Side-chain swaps in a nanobody against a plasmid stabilization protein

An isoleucine set between two glutamates marks one loop of the plasmid stabilization protein from Pseudomonadota, the target of this study. Such a stretch offers a partner hydrocarbon, negative charge and backbone within a short distance. Every structure described here was a prediction, and every statement about binding was inferred from those models without measurement.

Target sequence: MELIFARLAQAEIDEARRYYERQQRGLGDEFLREASLSAKRIREQPLAWQVEIEPVRRFLFNRFPYKMLYAIREERIVVLAVAHQHRDPEYWVDRIVA

Starting nanobody (VHH) sequence: QVQLVESGGGLVQAGGSLRLSCAASGFRVEYALTYWYRQAPGKEREWVAAILGGDGYTRYADSVKGRFTISRDNAKNTVYLQMNSLKPEDTAVYYCNVKRLPDITILAEYWGQGTQVTVSA

The two are predicted to dock like this:
Amino acid sequence: MELIFARLAQAEIDEARRYYERQQRGLGDEFLREASLSAKRIREQPLAWQVEIEPVRRFLFNRFPYKMLYAIREERIVVLAVAHQHRDPEYWVDRIVA
Amino acid sequence: QVQLVESGGGLVQAGGSLRLSCAASGFRVEYALTYWYRQAPGKEREWVAAILGGDGYTRYADSVKGRFTISRDNAKNTVYLQMNSLKPEDTAVYYCNVKRLPDITILAEYWGQGTQVTVSA
């Protein structure tokens, strides 16, 4: 099943990558590696991960305090947001309606 | 389809407590955004509390922080509002409000019929 990143989710990945690279050289690349691994695990088992707000599911990063929020639509996996784990869901819910 | 039924309202003396219930059907409360609102006579409807999504994040209006607690029982598909240290200004019709995503492109909103809470001095 194809997996795509919505434009705002792509921007969040890039913003986080730049933030971590400013903290320590190479840490931005480690963030990207974890984002890529997370996407791979979602593709392999798209229904295995916990529902946050139906039908949106979340995958929690291991090393970084981030989560990947995604849903299945029209036979594709759409990553809607890559967000800090502690942000409440209202911040991304409005992205869906727009 | 989706139904929300509030209950637990009534008459109570200032300083007392009530627990409101919002029994839901047609969706799972743990996978939606649930809010309590209230409307006093002659006033605009105002937000009171929220319990959000699978992690159960909670938020409260400043006027009720420390006195009201929102919670849910997923097995009963029911959201509660525990109201303690009630004041006459808490007198209102209390409404359960739910937002959910029947499709990732649609944010649907539902309201219950309301339950009256009256706090006497």
């Amino acid at each position: 099943m194809e997996l795509i990143f919505a434009r705002l989710a792509q921007a969040e990945i890039d913003e986080a990558r730049r933030y971590y690279e400013r903290q320590q050289r190479g840490l931005g690349d480690e963030f990207l590696r974890e984002a890529s691994l997370s996407a791979k695990r979602i593709r392999e088992q798209p229904l295995a991960w916990q529902v946050e707000i139906e039908p949106v599911r979340r995958f929690l990063f291991n090393r970084f305090p981030y989560k990947m929020l995604y849903a299945i639509r029209e036979e594709r996996i759409v990553v809607l947001a890559v967000a800090h784990q502690h942000r409440d869901p209202e911040y991304w819910v409005d992205r869906i309606v727009a | 389809q989706v139904q929300l039924v509030e209950s637990g309202g009534g008459l109570v003396q200032a300083g007392g407590s009530l627990r409101l219930s919002c029994a839901a059907s047609g969706f799972r409360v743990e996978y939606a955004l649930t809010y309590w609102y209230r409307q006093a006579p002659g006033k605009e409807r105002e937000w009171v509390a929220a319990i959000l999504g699978g992690d159960g994040y909670t938020r409260y209006a400043d006027s009720v922080k420390g006195r009201f607690t929102i919670s849910r029982d997923n097995a009963k598909n029911t959201v509660y509002l525990q109201m303690n240290s009630l004041k006459p200004e808490d007198t209102a019709v209390y409404y359960c409000n739910v937002k959910r995503l029947p499709d990732i492109t649609i944010l649907a909103e539902y309201w219950g019929q309301g339950t009256q809470v009256t706090v006497s001095a």

Residues were numbered sequentially along each chain, without an antibody numbering scheme. All swaps were made in the binder, and each round was compared with the reference, the best design up to that point. The first reference was the starting nanobody, which could not be placed on the target with confidence.

Round 1 combined Y31W in CDR1, G53L in CDR2 and L101F in CDR3, and the variant underperformed in silico. All three swaps added hydrophobic bulk, but neither design had a reliable binding mode, so no contact could explain the difference. The starting sequence was kept.

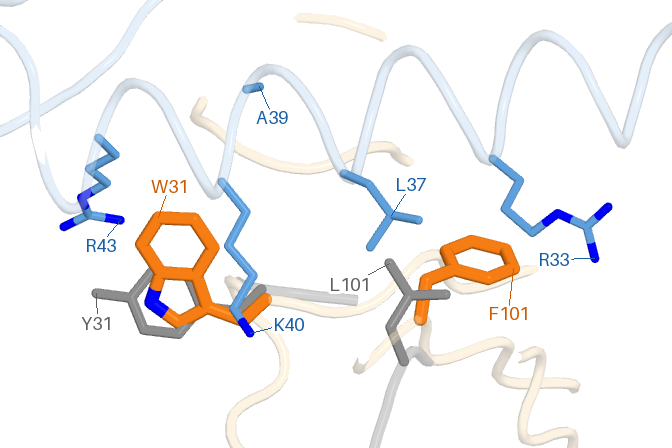
L101F and Y31W near target R33, L37 and K40, with the old binder laid onto the new pose, old side chains in gray, new ones in orange and target residues in blue. Here and below, any dashes link polar atoms that lie close in one sampled model; the text counts only contacts that most of the models share.

Round 2 introduced Y35L in CDR1 with L52I and R59K in CDR2, which together were predicted to be damaging. The first swap removed an aromatic ring and its hydroxyl, while the others preserved hydrophobicity and charge. The placement remained uncertain, and the reference stood.

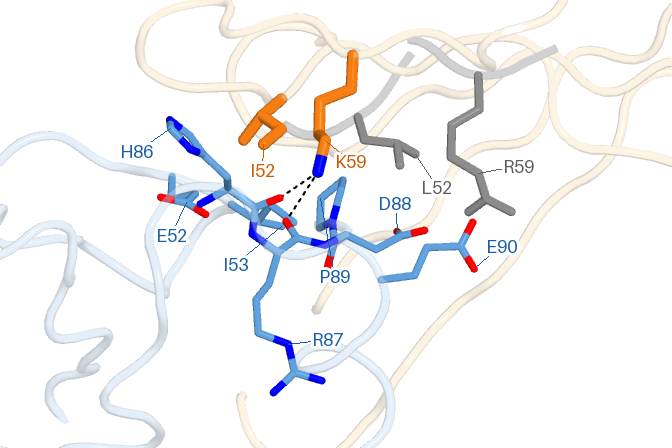
L52I and R59K beside target I53, D88, P89 and E90.

In round 3, D55E was made alone in CDR2, and the modelled interface improved greatly. A confident pose appeared, in which binder E55 lay against target R58 and formed salt bridges with target R58 and K67. Glutamate carries the same charge as aspartate on a chain one methylene longer, and that reach probably let it engage both basic residues despite the like charge of target E52 nearby. This design became the reference.

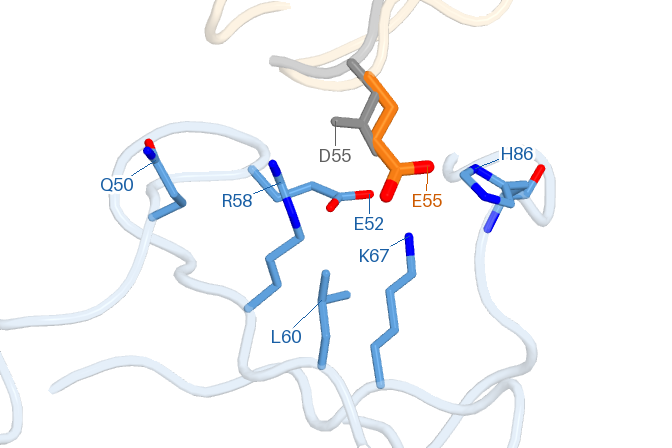
D55E among target E52, R58, L60 and K67.

Round 4 tested L101V in CDR3, which proved strongly damaging in the prediction. Binder L101 had only grazed a largely hydrophobic surface that included target I53, P55, V93, I96 and V97, yet with valine the pose became unreliable. The shorter, β-branched side chain may have fallen short of this surface or altered the loop, although such light contacts hardly explained so large a loss.

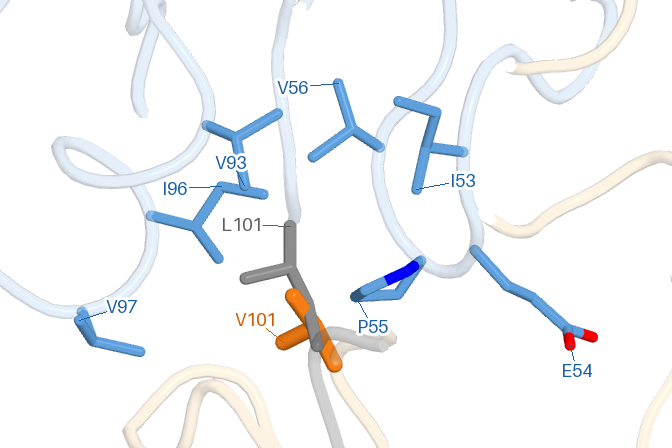
L101V facing target I53, P55, V93, I96 and V97.

With Y31W, L52F and E55Q in round 5, the modelled interface deteriorated sharply, and no dependable pose remained. Binder Y31 had rested on target V51 and E54, sharing a backbone hydrogen bond with the latter, and binder L52 had covered target P89 and E90. The swaps enlarged both side chains and removed the charge behind the salt bridges of binder E55. Either crowding or lost attraction could have been responsible.

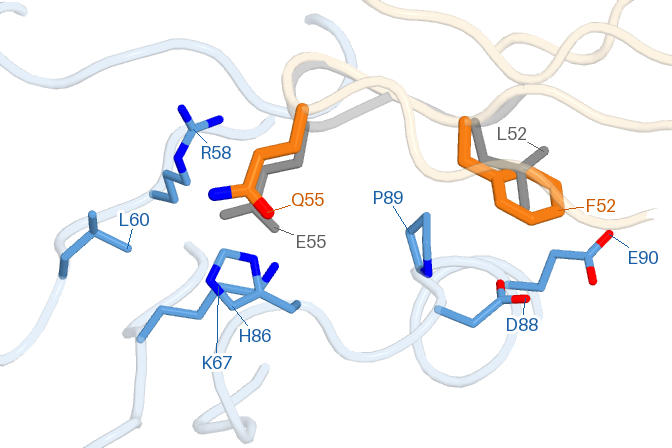
E55Q and L52F near target R58, K67, P89 and E90, superposed on the earlier pose.

Round 6 paired Y31F with Y57L in CDR2, and the variant underperformed by a wide margin in silico. Binder Y57 had lain against target D88 and P89, where a flat aromatic face suits the proline ring. Leucine gave up that face while phenylalanine removed the hydroxyl at binder position 31. The model no longer settled on a pose, but the two effects could not be separated.

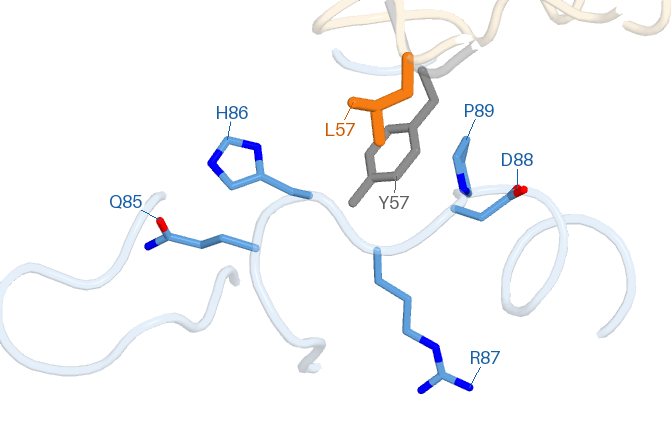
Y57L near target H86, D88 and P89, superposed on the earlier pose.

The round 7 swaps, Y35N, E55Y and Y57S, were predicted to be severely damaging. Binder Y35 had both packed against target E90 and formed a hydrogen bond with it, which the much shorter asparagine would struggle to do. The variant also lacked the carboxylate facing target R58 and K67 and the ring beside target P89. With three contact points altered together, the loss of a confident pose had no single identifiable cause.

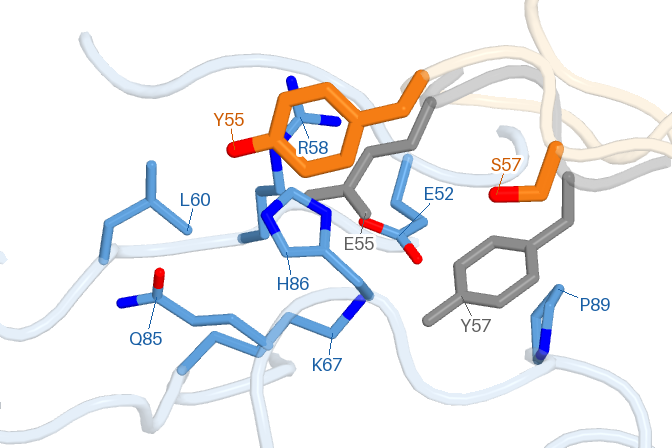
E55Y and Y57S near target R58, K67 and P89, superposed on the earlier pose.

In round 8, Y35H, G53M and E55Y left the design far behind the reference in silico, without a trustworthy placement. Binder G53 had just brushed target E52 and I53, where there may have been little room for methionine. Histidine shortened the group reaching toward target E90, and tyrosine at binder position 55 could form no salt bridge. The round 3 design remained the reference.

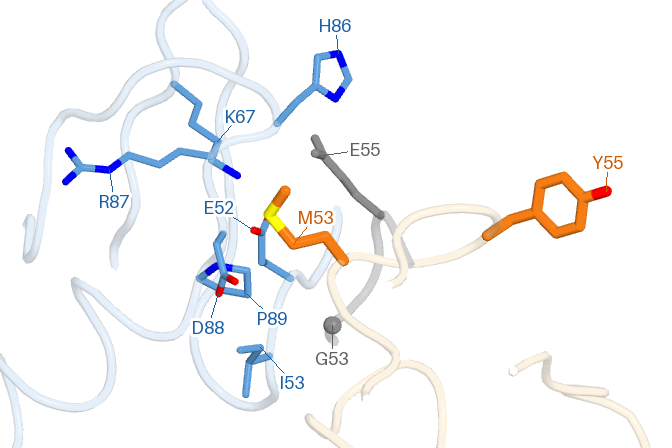
E55Y and G53M near target E52, I53 and K67, superposed on the earlier pose.

Round 9 brought L52I and T58I into CDR2, and the variant outperformed the reference in silico. Binder I52 kept the contacts with target P89 and E90 and added one with target I53, perhaps because branching nearer the backbone suited this space. Binder position 58 made no consistent contact with either side chain, though an indirect contribution could not be excluded. Both swaps were carried forward.

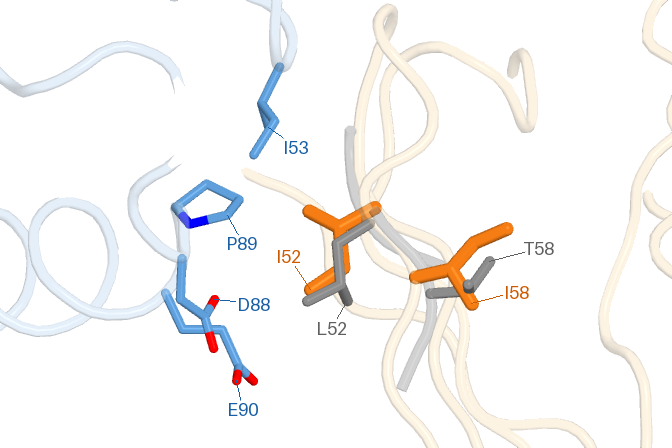
L52I and T58I with target I53, D88, P89 and E90.

For T105G, the sole swap of round 10, the modelled interface deteriorated badly. Binder T105 in CDR3 had made only glancing contact with target R73, I96 and V97, too little to account for the pose becoming uncertain. Glycine allows a backbone more freedom, and in this sequence it may have loosened the loop.

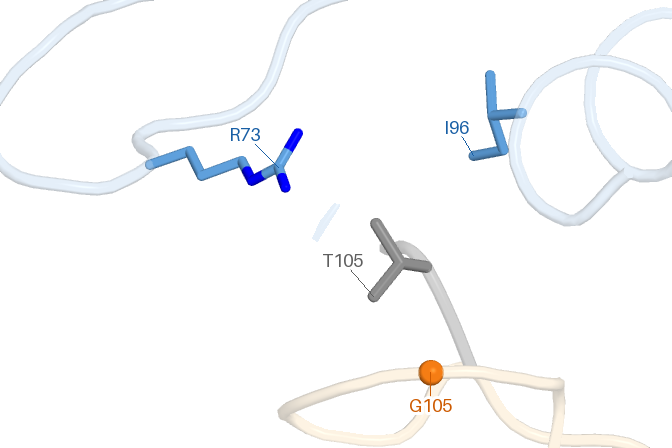
T105G near target R73 and I96, superposed on the earlier pose.

Round 11 joined L33N in CDR1 with L101W, a pair predicted to be highly damaging. Binder L33 had sat against target I53 and V93, and binder L101 also leaned on target I53. One swap put a polar amide against this hydrocarbon surface and the other introduced a bulky indole. Either might have cost the design its well-defined pose.

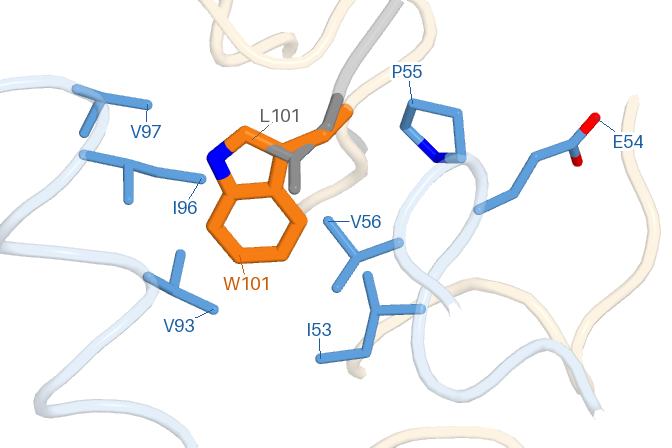
L101W near target I53, P55, V93 and I96, superposed on the earlier pose.

After Y35W, L101Y and L107A in round 12, the modelled interface deteriorated, although the pose survived. Binder Y101 extended from target I53 to V93, I96 and V97, and binder E55 packed on target E52 and regained a salt bridge with target K67 that the reference lacked. However, binder W35 touched target E90 without the hydrogen bond, binder A107 scarcely reached target V97, where leucine had packed, and binder R59 lost its packing on target D88. These losses apparently outweighed the wider coverage, and the reference was retained.

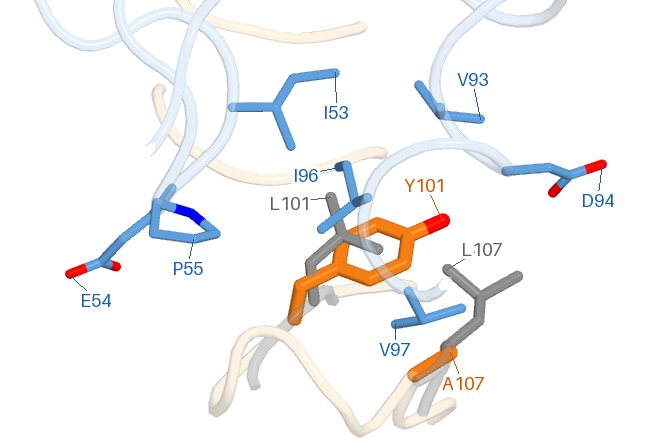
L101Y and L107A beside target I53, V93, I96 and V97.

Round 13 combined the reversion I52L with E55G, and the design underperformed heavily in silico. The swaps removed the isoleucine lying on target I53, P89 and E90 and the whole side chain that paired with target R58. No convincing pose was found. Because leucine at binder position 52 had supported a pose in round 3, the missing glutamate was the likelier cause, though it was not isolated.

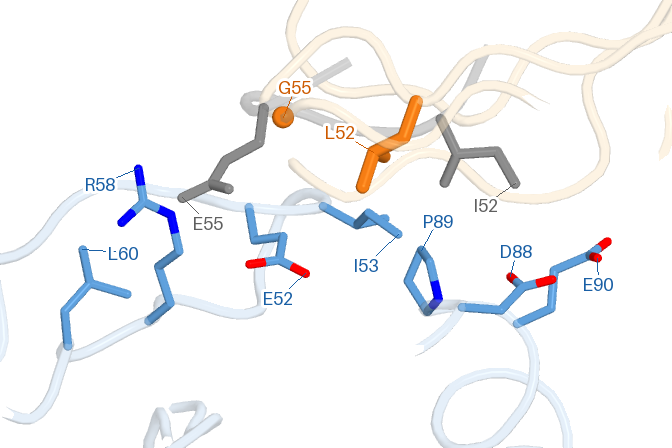
I52L and E55G near target I53, R58, P89 and E90, superposed on the earlier pose.

In round 14, Y31M with E55Q was predicted to be very damaging. The pose persisted, and binder M31 reproduced the packing on target V51 and E54 and the backbone hydrogen bond. Binder Q55 still lay against target R58 but formed no salt bridge, and binder R59 lost its packing on target D88. Glutamine closely matches glutamate in shape, so the result suggested that charge mattered here, even at the price of repulsion from target E52. A contribution from the methionine remained possible.

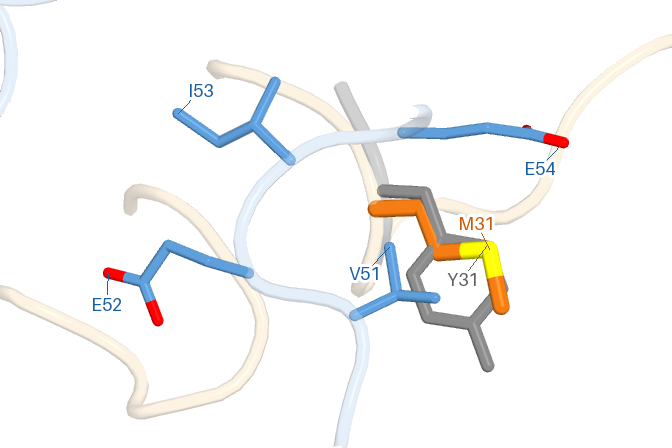
Y31M beside target V51, E52, I53 and E54.

Round 15 made the single swap P102L in CDR3, and the modelled interface deteriorated markedly. Neither side chain held a lasting contact with the target, but other contacts shifted. Binder I104 left target P55, and binder L101 picked up target I96. Binder Y57 exchanged its packing on target D88 for hydrogen bonds to target K67 and the backbone of target Q85. Releasing the proline's constraint may have reshaped the loop unfavorably in this background, and the round 9 design stayed in place.

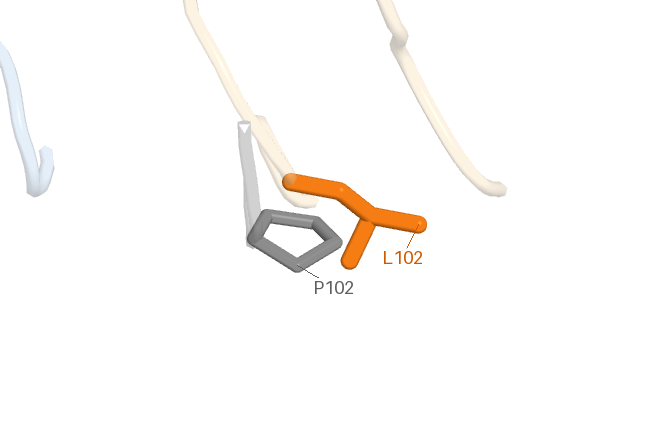
P102L, with no target residue close enough to be drawn.

Round 16 brought together Y31H, P102L and T105G, a combination predicted to be advantageous. Binder H31 preserved the packing on target V51 and E54 and the backbone hydrogen bond, while binder L102 stayed clear of the target and G105 only skimmed target I96 and V97. Elsewhere, binder L101 gained target P55, and binder E55 added packing on target E52 and the salt bridge with target K67. Both CDR3 swaps had been strongly damaging alone in the models, so they may have compensated for each other or depended on the histidine. All three entered the new reference.

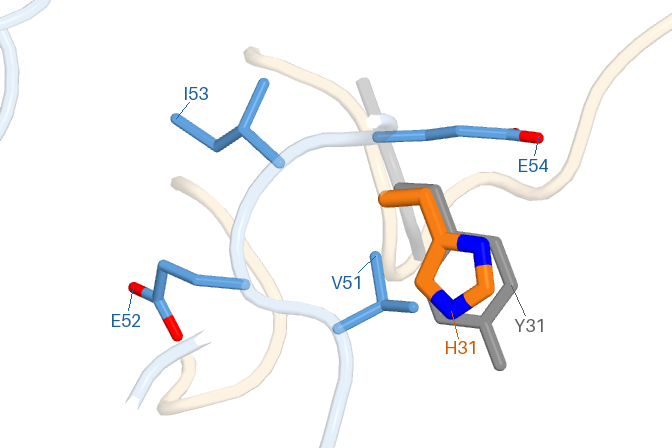
Y31H beside target V51, E52, I53 and E54.

With Y35L, I104L and G105F in round 17, the variant fell far short of the reference in silico and could not be placed reliably. Leucine could not replace the hydrogen bond from binder Y35 to target E90. Binder I104 had nestled against target P55, A71, R73 and I96, a fit that different branching might disturb, and phenylalanine added a ring where glycine had passed close to target I96 and V97. None of these swaps was kept.

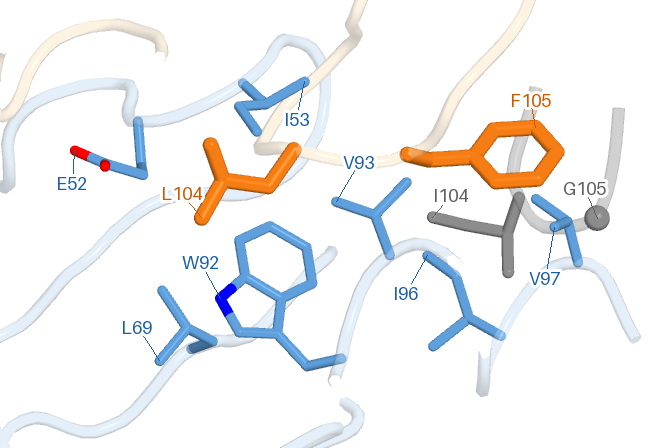
I104L and G105F near target I53, V93, I96 and V97, superposed on the earlier pose.

The best design overall was that of round 16, which carried Y31H, L52I, D55E, T58I, P102L and T105G. It had a confidently predicted interface and far outperformed the starting nanobody in silico.

Final sequence: QVQLVESGGGLVQAGGSLRLSCAASGFRVEHALTYWYRQAPGKEREWVAAIIGGEGYIRYADSVKGRFTISRDNAKNTVYLQMNSLKPEDTAVYYCNVKRLLDIGILAEYWGQGTQVTVSA

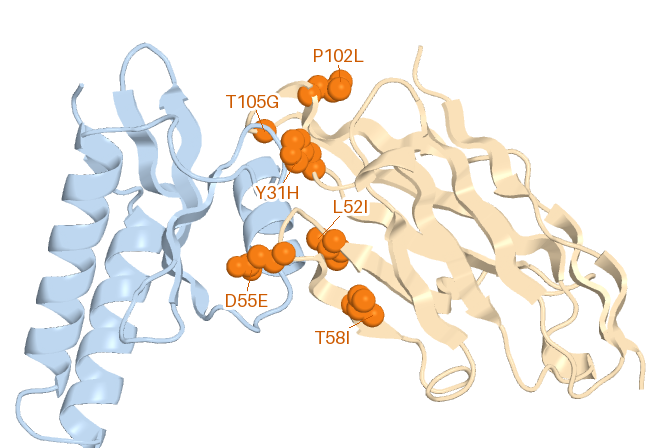
The whole final complex, with the target in pale blue, the binder in pale orange and side chains that differ from the start as orange spheres.

The predictions most clearly favored a long acidic side chain at binder position 55, reaching target R58 and K67. Aspartate fared far worse, as did every variant carrying a neutral residue there, although those always included other swaps. Two further charge pairings supported the final model, binder R59 with target D88 and E90, and binder D103 with target R73. Along the target's loop, binder H31 and G54 made backbone hydrogen bonds with target E54 and E52, respectively, and the first of these also formed with tyrosine or methionine.

For packing, the models favored medium-sized aliphatic side chains: binder L33 and L101 on target I53, I52 on target P89 and E90, I104 among target P55, A71, R73 and I96, and L107 on target V97. They also favored tyrosines at binder position 35, donating a hydrogen bond to target E90, and position 57, lying on target D88 and P89, although most of these preferences rested on combined swaps. The predictions argued against removing the charge at binder position 55, replacing either tyrosine, shortening or enlarging binder L101, and introducing P102L or T105G alone.